# Tuning a nanobody against a DUF7344 protein

The target is a DUF7344 domain-containing protein from Natrialbaceae, possibly just one domain of it: MLPLVSEPESLSTLQSTPATETDPATDLLADQQRRTVLEYLVEHDRPVSLVELAEYVTLEQRGHPSGALAATGDALLGTRRRVQLSLRHVHLPALAAADAIDFDVDTNTISLREIGAELLIRR

The binder starts as this nanobody, numbered sequentially rather than by an antibody scheme: QVQLVESGGGLVQAGGSLRLSCAASGYPFDRLLIGWFRQAPGKEREGVAAMTSGNGRALYADSVKGRFTISRDKGKNTVYLQMDSLKPEDTATYYCAAYPLRSSDDDRNHWGQGTQVTVSS

Folding the sequences together gives this model.
């Protein structure tokens, strides 16, 4: 049954094609939300909470309606909660695995590492 | 459009010091993420240090922590890389690069032309 949108998180299709990447930075930052996270951390010189990041990423999403996955005028549809879940379970772990950030799971705070800044600059 | 001019490279003995400069123009300095990269012949280009010019947060690659210091002079729109305790392994072309924050133009990823640092034994 589930070929259609059985997984609403078919956003995973955004990274289903492993492209002929020779540069891991290009692959990691192909995702807009991961780029937005790193830019926010660059502008803030303190650990940032997951909630604060989710709010910021959600606001950036609303500012780019043409970039939505054909979402039709429902920018409030649990978007902050979905963004926070994606950050917590997909995007922040991916950034942490690349050593681009430190994610403190006890305080749910995120800090930028040099590799994260490097990834933005070379992108 | 961001313009970057590097200077300060040269030949130095192991254990010596050099200071690289990167003068930036064409974009508000406090909105530039500026970093130093290096590339030795036959090697991949690697990040060395980065600093936001606004809040002055300094970040370093592990290989240079404790030996290199990134700093800035906002009055001169310039970022510096002070390199101390230099080793032959630090020999490379050093590049300054910048990422303009909050820009949606195609003015991303601006690189200088590079300055050579050679550390002799």
């Amino acid at each position: 049954m589930l070929p259609l949108v059985s997984e609403p998180e078919s956003l995973s299709t955004l990274q289903s094609t492993p492209a002929t990447e020779t540069d891991p930075a290009t692959d990691l930052l192909a995702d807009q939300q991961r780029r937005t996270v790193l830019e926010y951390l660059v502008e803030h010189d303190r650990p940032v909470s997951l909630v604060e990041l989710a709010e910021y990423v959600t606001l950036e999403q609303r500012g780019h309606p043409s970039g939505a996955l054909a979402a039709t005028g429902d920018a409030l549809l649990g978007t902050r909660r979905r963004v926070q879940l994606s950050l917590r379970h997909v995007h922040l772990p991916a950034l942490a695995a690349a050593d681009a950030i430190d994610f403190d799971v006890d305080t749910n705070t995120i800090s930028l590492r040099e590799i994260g800044a490097e990834l933005l600059i070379r992108r | 459009q961001v313009q970057l001019v590097e200077s300060g490279g040269g030949l130095v003995q192991a254990g010596g010091s050099l200071r690289l400069s990167c003068a930036a123009s064409g974009y508000p300095f406090d909105r530039l993420l500026i970093g130093w990269f290096r590339q030795a012949p036959g090697k991949e280009r690697e990040g060395v240090a980065a600093m936001t010019s606004g809040n002055g947060r300094a970040l370093y690659a592990d290989s240079v922590k404790g030996r290199f210091t990134i700093s800035r002079d906002k009055g001169k729109n310039t970022v510096y890389l002070q390199m101390d305790s230099l080793k032959p392994e630090d020999t490379a072309t050093y590049y300054c690069a910048a990422y303009p924050l909050r820009s949606s133009d195609d003015d991303r990823n601006h690189w200088g032309q590079g300055t050579q640092v050679t550390v002799s034994s």

The site lies mainly on two helical stretches of the target. Val42, Ala117, Leu120 and Ile121 offer a nonpolar surface, bordered by acidic Glu39, Glu43, Asp45, Glu114 and Glu118. All structures and effects here are computed, not measured, and come from comparing predicted interfaces. Each candidate is judged against the parent sequence, the best design so far.

1. What does Leu33Ile + Asn109Gly do? It is predicted to weaken binding sharply. In the parent, Leu33 of CDR1 rests on the target's Val42, Ala117, Leu120 and Ile121, while Asn109 of CDR3 hydrogen-bonds to the target's Arg123 backbone. Isoleucine branches closer to the backbone, and glycine has no side chain. No reliable complex emerges, and either swap could be responsible.

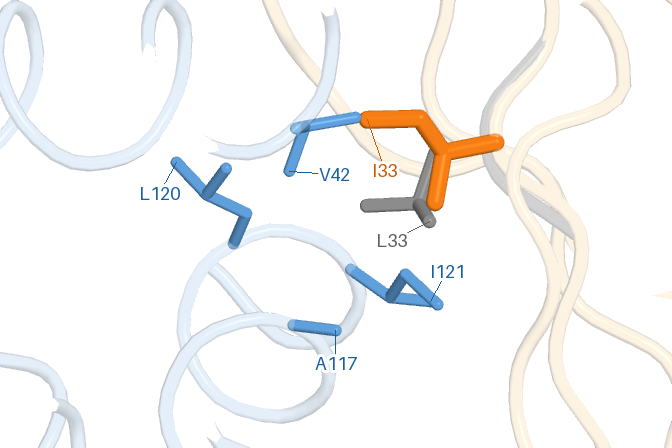
Leu33Ile on the parent's pose beside target Val42, Ala117, Leu120 and Ile121, with old side chains gray, new ones orange and target residues blue. Dashes in these pictures mark polar contacts in a single prediction; the text follows the consensus of the predictions, so the two can differ.

2. How about Gly35Ile + Thr52Ile + Asn109Glu? Predicted binding falls steeply. The binder's Gly35 (CDR1) only grazes the target's Ile121, and its Thr52 (CDR2) leans on the target's Val42. Isoleucines may crowd those spots, while glutamate adds a charge at 109, but the placement is too uncertain to tell.

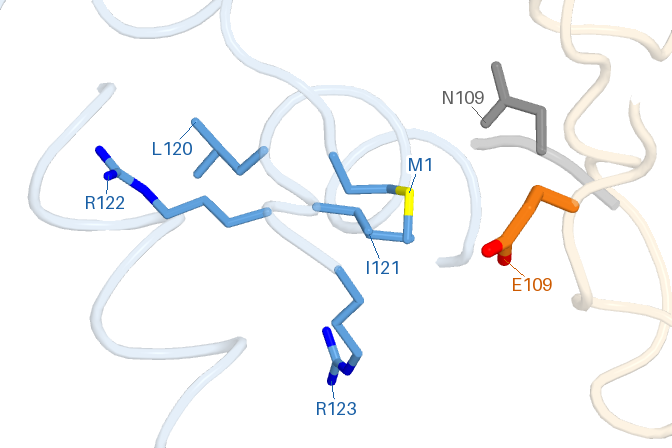
Asn109Glu with target residues Leu120 to Arg123.

3. Does Leu33Gln + Arg102Ala + Asn109Thr help? No, it is predicted to weaken binding greatly, leaving no dependable pose. Glutamine brings a polar amide to leucine's nonpolar patch, and alanine in CDR3 cannot keep Arg102's salt bridge to the target's Glu43. Both are plausible costs, though neither can be separated from the swap at 109.

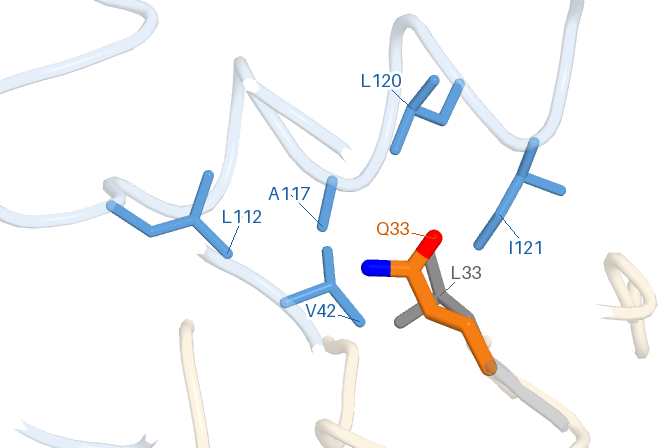
Leu33Gln on the parent's pose, near target Val42, Ala117, Leu120 and Ile121.

4. What happens with Tyr99Ile + Asn109Gly? Binding is expected to be much weaker. Tyr99 in CDR3 does double duty, lying against the target's Leu120 and Ile121 while hydrogen-bonding to its Glu39. Isoleucine offers neither ring nor hydroxyl, which may matter, although 109 changes too and the new contacts remain unresolved.

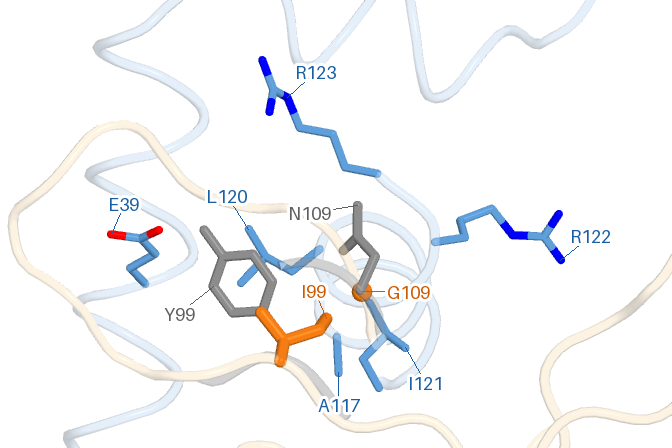
Tyr99Ile + Asn109Gly on the parent's pose, near target Glu39 and Leu120 to Arg123.

5. And Leu33Met + Ile34Tyr, both in CDR1? The model predicts a large loss of binding and cannot place the nanobody with confidence. Methionine is nonpolar but shaped differently from leucine. The binder's Ile34 hardly reaches the target's Ile121, so a bulky tyrosine there might instead disturb the nanobody's own packing.

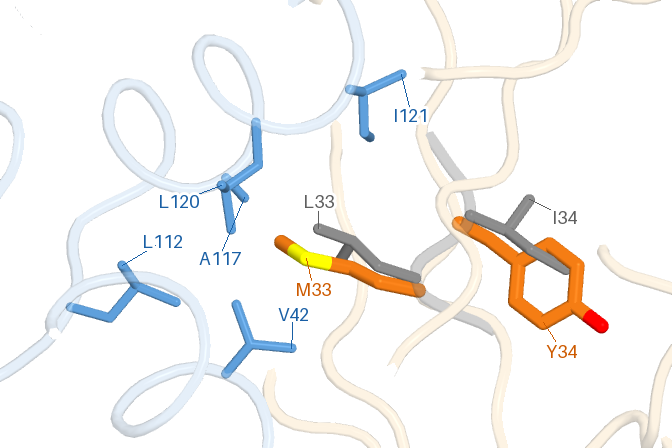
Leu33Met + Ile34Tyr on the parent's pose, near target Val42, Ala117, Leu120 and Ile121.

6. Where does Ala97Ile + Ala98Ile lead? To far weaker predicted binding, again without a settled pose. Both alanines sit at the base of CDR3 and just brush the target's Ile121. Faint contact need not mean spare room, and larger branched side chains may distort the loop.

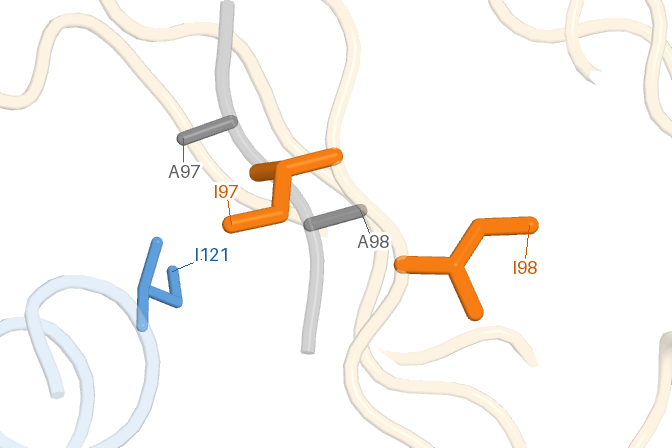
Ala97Ile + Ala98Ile beside target Ile121.

7. What comes of Arg57Met + Tyr99Asn? This pair is predicted to weaken binding severely. Arg57 in CDR2 hydrogen-bonds to the target's His44 backbone and lies against its Asp45, and methionine drops the charge. Asparagine at 99 is probably too small and polar to cover the target's Leu120 and Ile121, though no trustworthy structure confirms this.

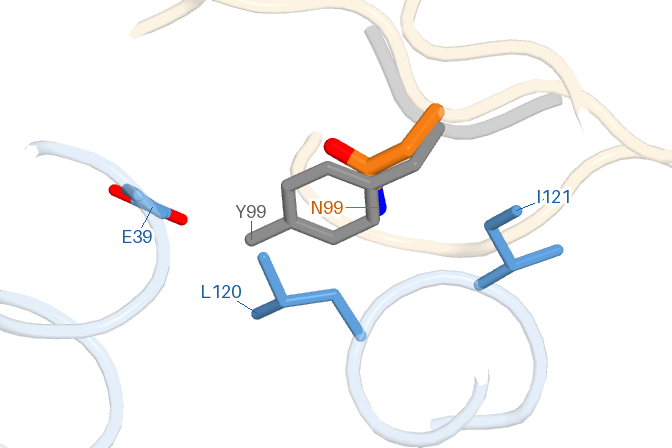
Tyr99Asn on the parent's pose, with target Glu39, Leu120 and Ile121.

8. Is Gly35Thr + Asn55Leu an improvement? No, predicted binding drops a long way. The binder's Thr35 now presses on the target's Ile121, while Leu55 in CDR2 largely gives up asparagine's contact with the target's Asp45. The pose shifts. The binder's Asp107 gains a salt bridge to the target's Arg35, but Leu33 leaves the target's Ala117 and Leu120, and framework Phe37 leaves its Glu118. That lost packing seems to outweigh the gains.

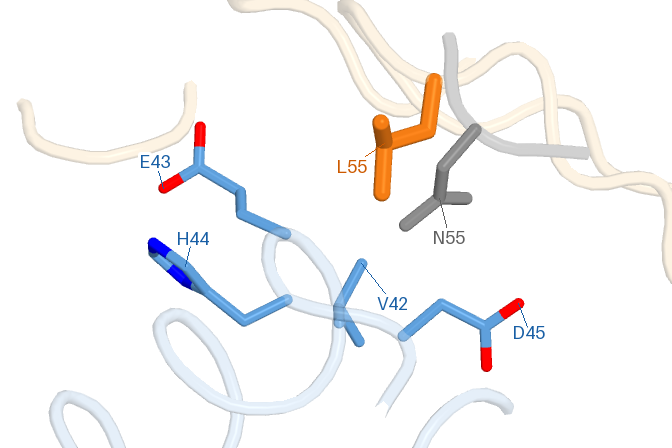
Asn55Leu with target residues Val42 to Asp45.

9. How does Leu59Ala + Leu101Asn + Asn109Phe fare? It is predicted to weaken binding heavily and yields no credible pose. Leu59 in CDR2 covers the target's Leu112 and Glu114, and Leu101 in CDR3 covers its Val42. Shrinking one and making the other polar probably sacrifices packing, while the phenylalanine's role is unknown.

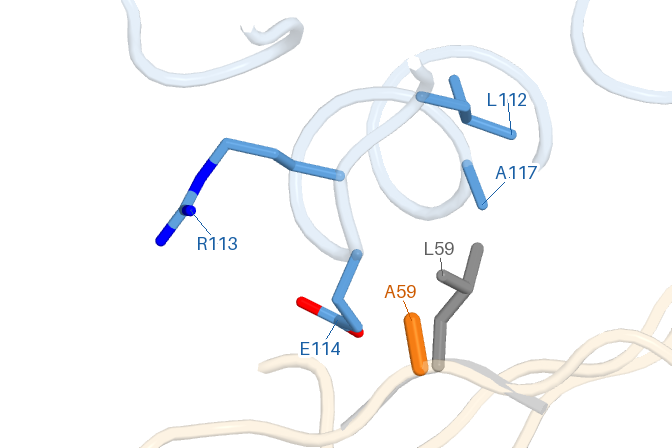
Leu59Ala on the parent's pose, with target Leu112, Arg113, Glu114 and Ala117.

10. What about Thr52Arg + Leu59Pro, both in CDR2? Modelled binding is much poorer. Arg52 keeps threonine's contact with the target's Val42 and reaches its Glu43, though without a salt bridge. Pro59 still meets the target's Glu114 but loses its Leu112. That loss, or proline's constraint on the backbone, could explain the decline.

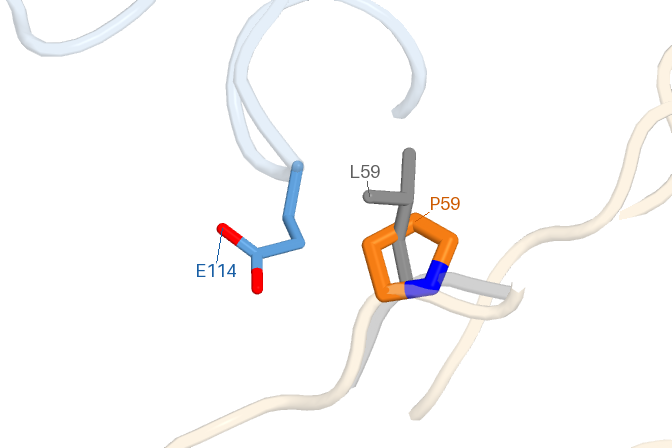
Leu59Pro beside target Glu114, with the parent laid onto the new pose.

11. What does Ala50Tyr + Arg57Phe bring? It is predicted to strengthen binding. In CDR2, Ala50 only skims the target's Ala117 and Ile121. Tyrosine packs against both, extends to the target's Glu114 and Glu118, and hydrogen-bonds to the latter, apparently filling a gap. Phe57 stays against the target's Asp45, trading arginine's bond to the target's His44 for a backbone hydrogen bond to Asp45. The pair prevails even though the binder's Asp62 now sits near the target's like-charged Glu114, and both swaps enter the parent sequence.

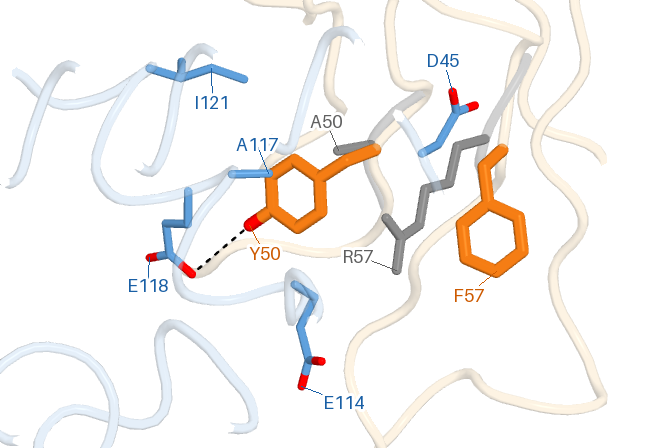
Ala50Tyr + Arg57Phe with target Asp45, Glu114, Ala117, Glu118 and Ile121, the parent laid onto the new pose.

12. How does Thr52Ala + Gly54Arg compare? Predicted binding strengthens. Ala52 still touches the target's Val42, though it gives up the hydrogen bond threonine makes to the target's Asp45 in this parent. Where glycine offered little, Arg54 forms a salt bridge with the target's Glu43 and hydrogen-bonds to its backbone. The binder's Asn55 also bonds to that backbone, and Phe57 settles onto the target's Val42 and His44. CDR2 seems to fit this acidic edge better, and both swaps are kept.

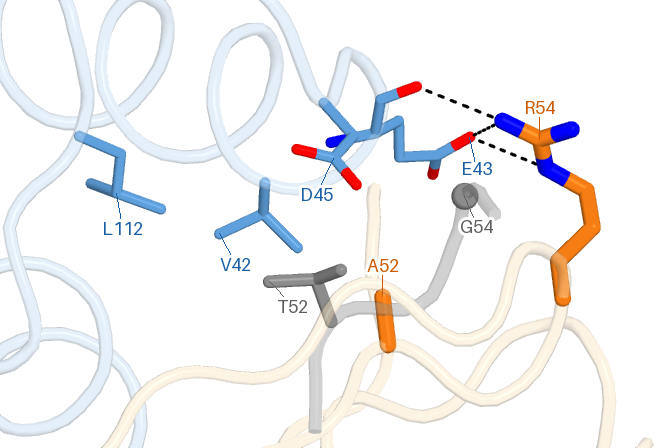
Thr52Ala + Gly54Arg with target Val42, Glu43, Asp45 and Leu112.

13. What follows from Leu33Phe + Ala52Asp + Tyr99Gly? A large weakening is predicted, with no convincing pose. Phenylalanine may be too bulky for leucine's place, aspartate brings negative charge beside the target's Val42 and its acidic neighbors, and glycine removes the ring covering the target's Leu120 and Ile121. Any of these could contribute.

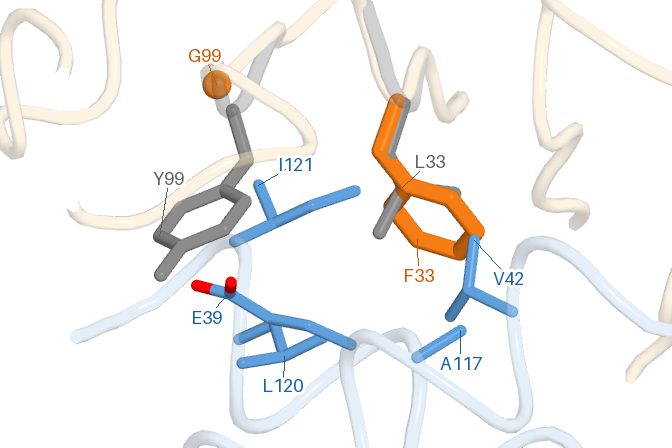
Leu33Phe + Tyr99Gly on the parent's pose, with target Glu39, Val42, Ala117, Leu120 and Ile121.

14. What is the effect of Tyr50Ile + Phe57Glu? The pair is predicted to weaken binding substantially. Ile50 touches the same residues as tyrosine but cannot hydrogen-bond to the target's Glu118. Glu57 loses the ring's contacts with the target's Val42, His44 and Leu112, and sets a negative charge beside its Asp45. Repulsion and lost contacts probably both count.

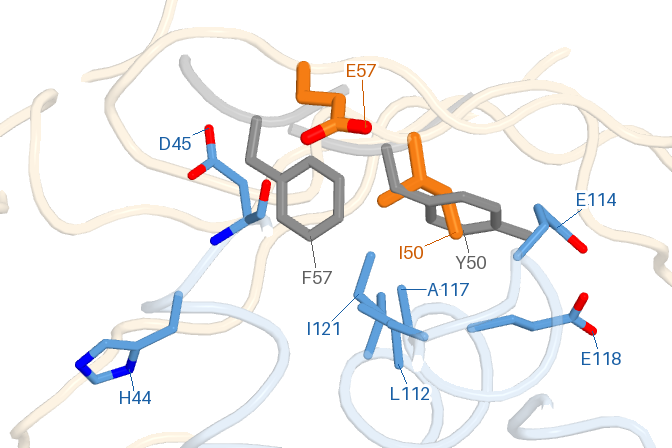
Tyr50Ile + Phe57Glu with target His44, Asp45, Leu112, Glu114, Ala117, Glu118 and Ile121.

15. Does Asn55Thr + Ser103Leu make a difference? Predicted binding is essentially unchanged, so the parent sequence stays. Thr55 loses asparagine's hydrogen bond to the target's Glu43 backbone, and the binder's Arg102 loses its salt bridge to that residue. In CDR3, Leu103 just grazes the target's Glu39, where serine had no lasting contact. The contacts do not explain why these losses cost so little.

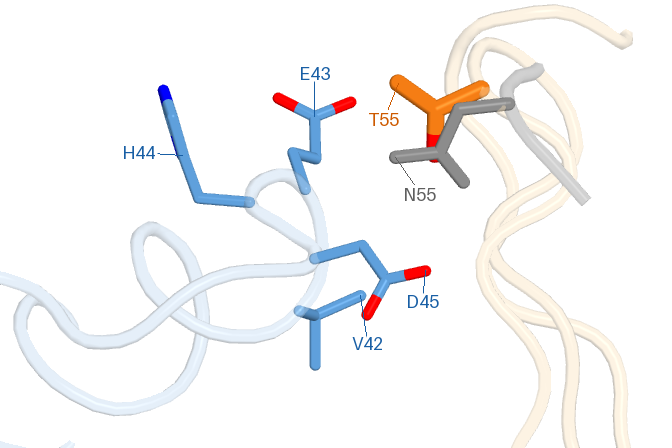
Asn55Thr with target residues Val42 to Asp45.

16. What does Ser53Met + Pro100Ile + Asn109Thr do? The trio is predicted to strengthen binding and is carried forward. Thr109 hydrogen-bonds to the target's Ile121 backbone and packs against that residue, replacing asparagine's bond to the target's Arg123. Position 53 in CDR2 makes no steady contact before or after, and Ile100 in CDR3 only brushes the target's Glu39. The binder's Tyr99 gains a hydrogen bond to the target's Arg35, although the binder's Arg108 approaches that same positive charge. CDR3 may be better seated, but no single swap can take the credit. Thr109 also appeared in candidate 3, which suggests that the other swaps caused that loss.

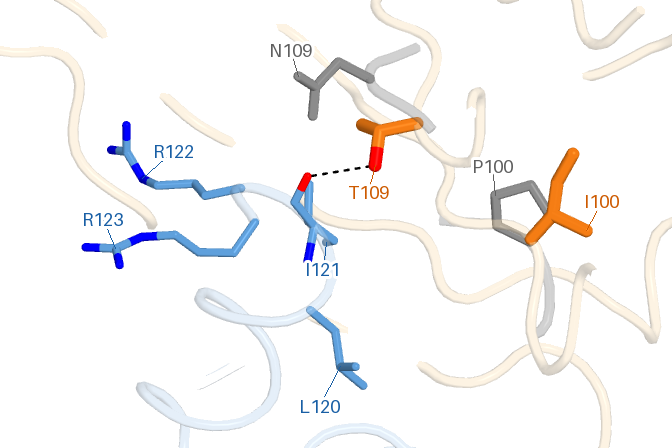
Asn109Thr + Pro100Ile with target residues Leu120 to Arg123.

The best design overall is candidate 16, carrying Ala50Tyr + Thr52Ala + Ser53Met + Gly54Arg + Arg57Phe + Pro100Ile + Asn109Thr. Its interface is modelled confidently, and it is predicted to bind far better than the starting nanobody.

Its sequence is: QVQLVESGGGLVQAGGSLRLSCAASGYPFDRLLIGWFRQAPGKEREGVAYMAMRNGFALYADSVKGRFTISRDKGKNTVYLQMDSLKPEDTATYYCAAYILRSSDDDRTHWGQGTQVTVSS

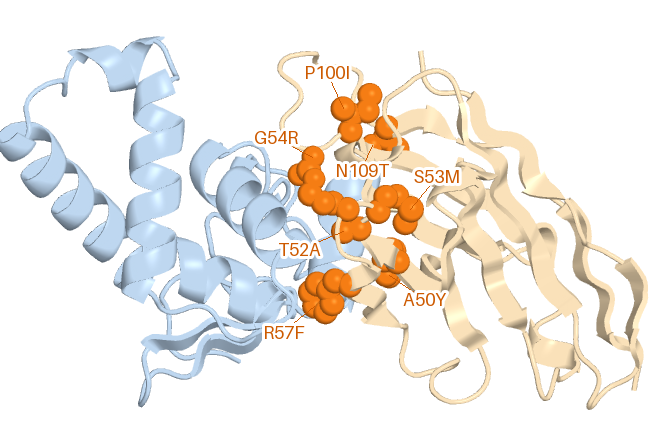
The final complex, with the target pale blue, the binder pale orange and side chains that differ from the start as orange spheres.

So what does this target want? Since swaps always came in groups, the lessons for individual positions are inferences. The predictions favor covering the target's Ala117, Leu120 and Ile121 with the binder's Leu33, Tyr50 and Tyr99, supported by framework Phe37. Tyrosine seems apt because its ring packs while its hydroxyl can reach a bordering glutamate. Around the target's Val42 and Leu112, they favor nonpolar binder residues: a small Ala52, an aromatic Phe57, and leucines at 59 and 101. Binder arginines at 54 and 102 complement the target's Glu43, and Thr109 supplies a hydrogen bond to the target's backbone.

On the binder, the predictions argue against replacing Leu33 or Tyr99, shortening Leu59, adding bulk at 34, 35, 97 or 98, and placing acidic side chains at 52 or 57, beside the target's acidic edge.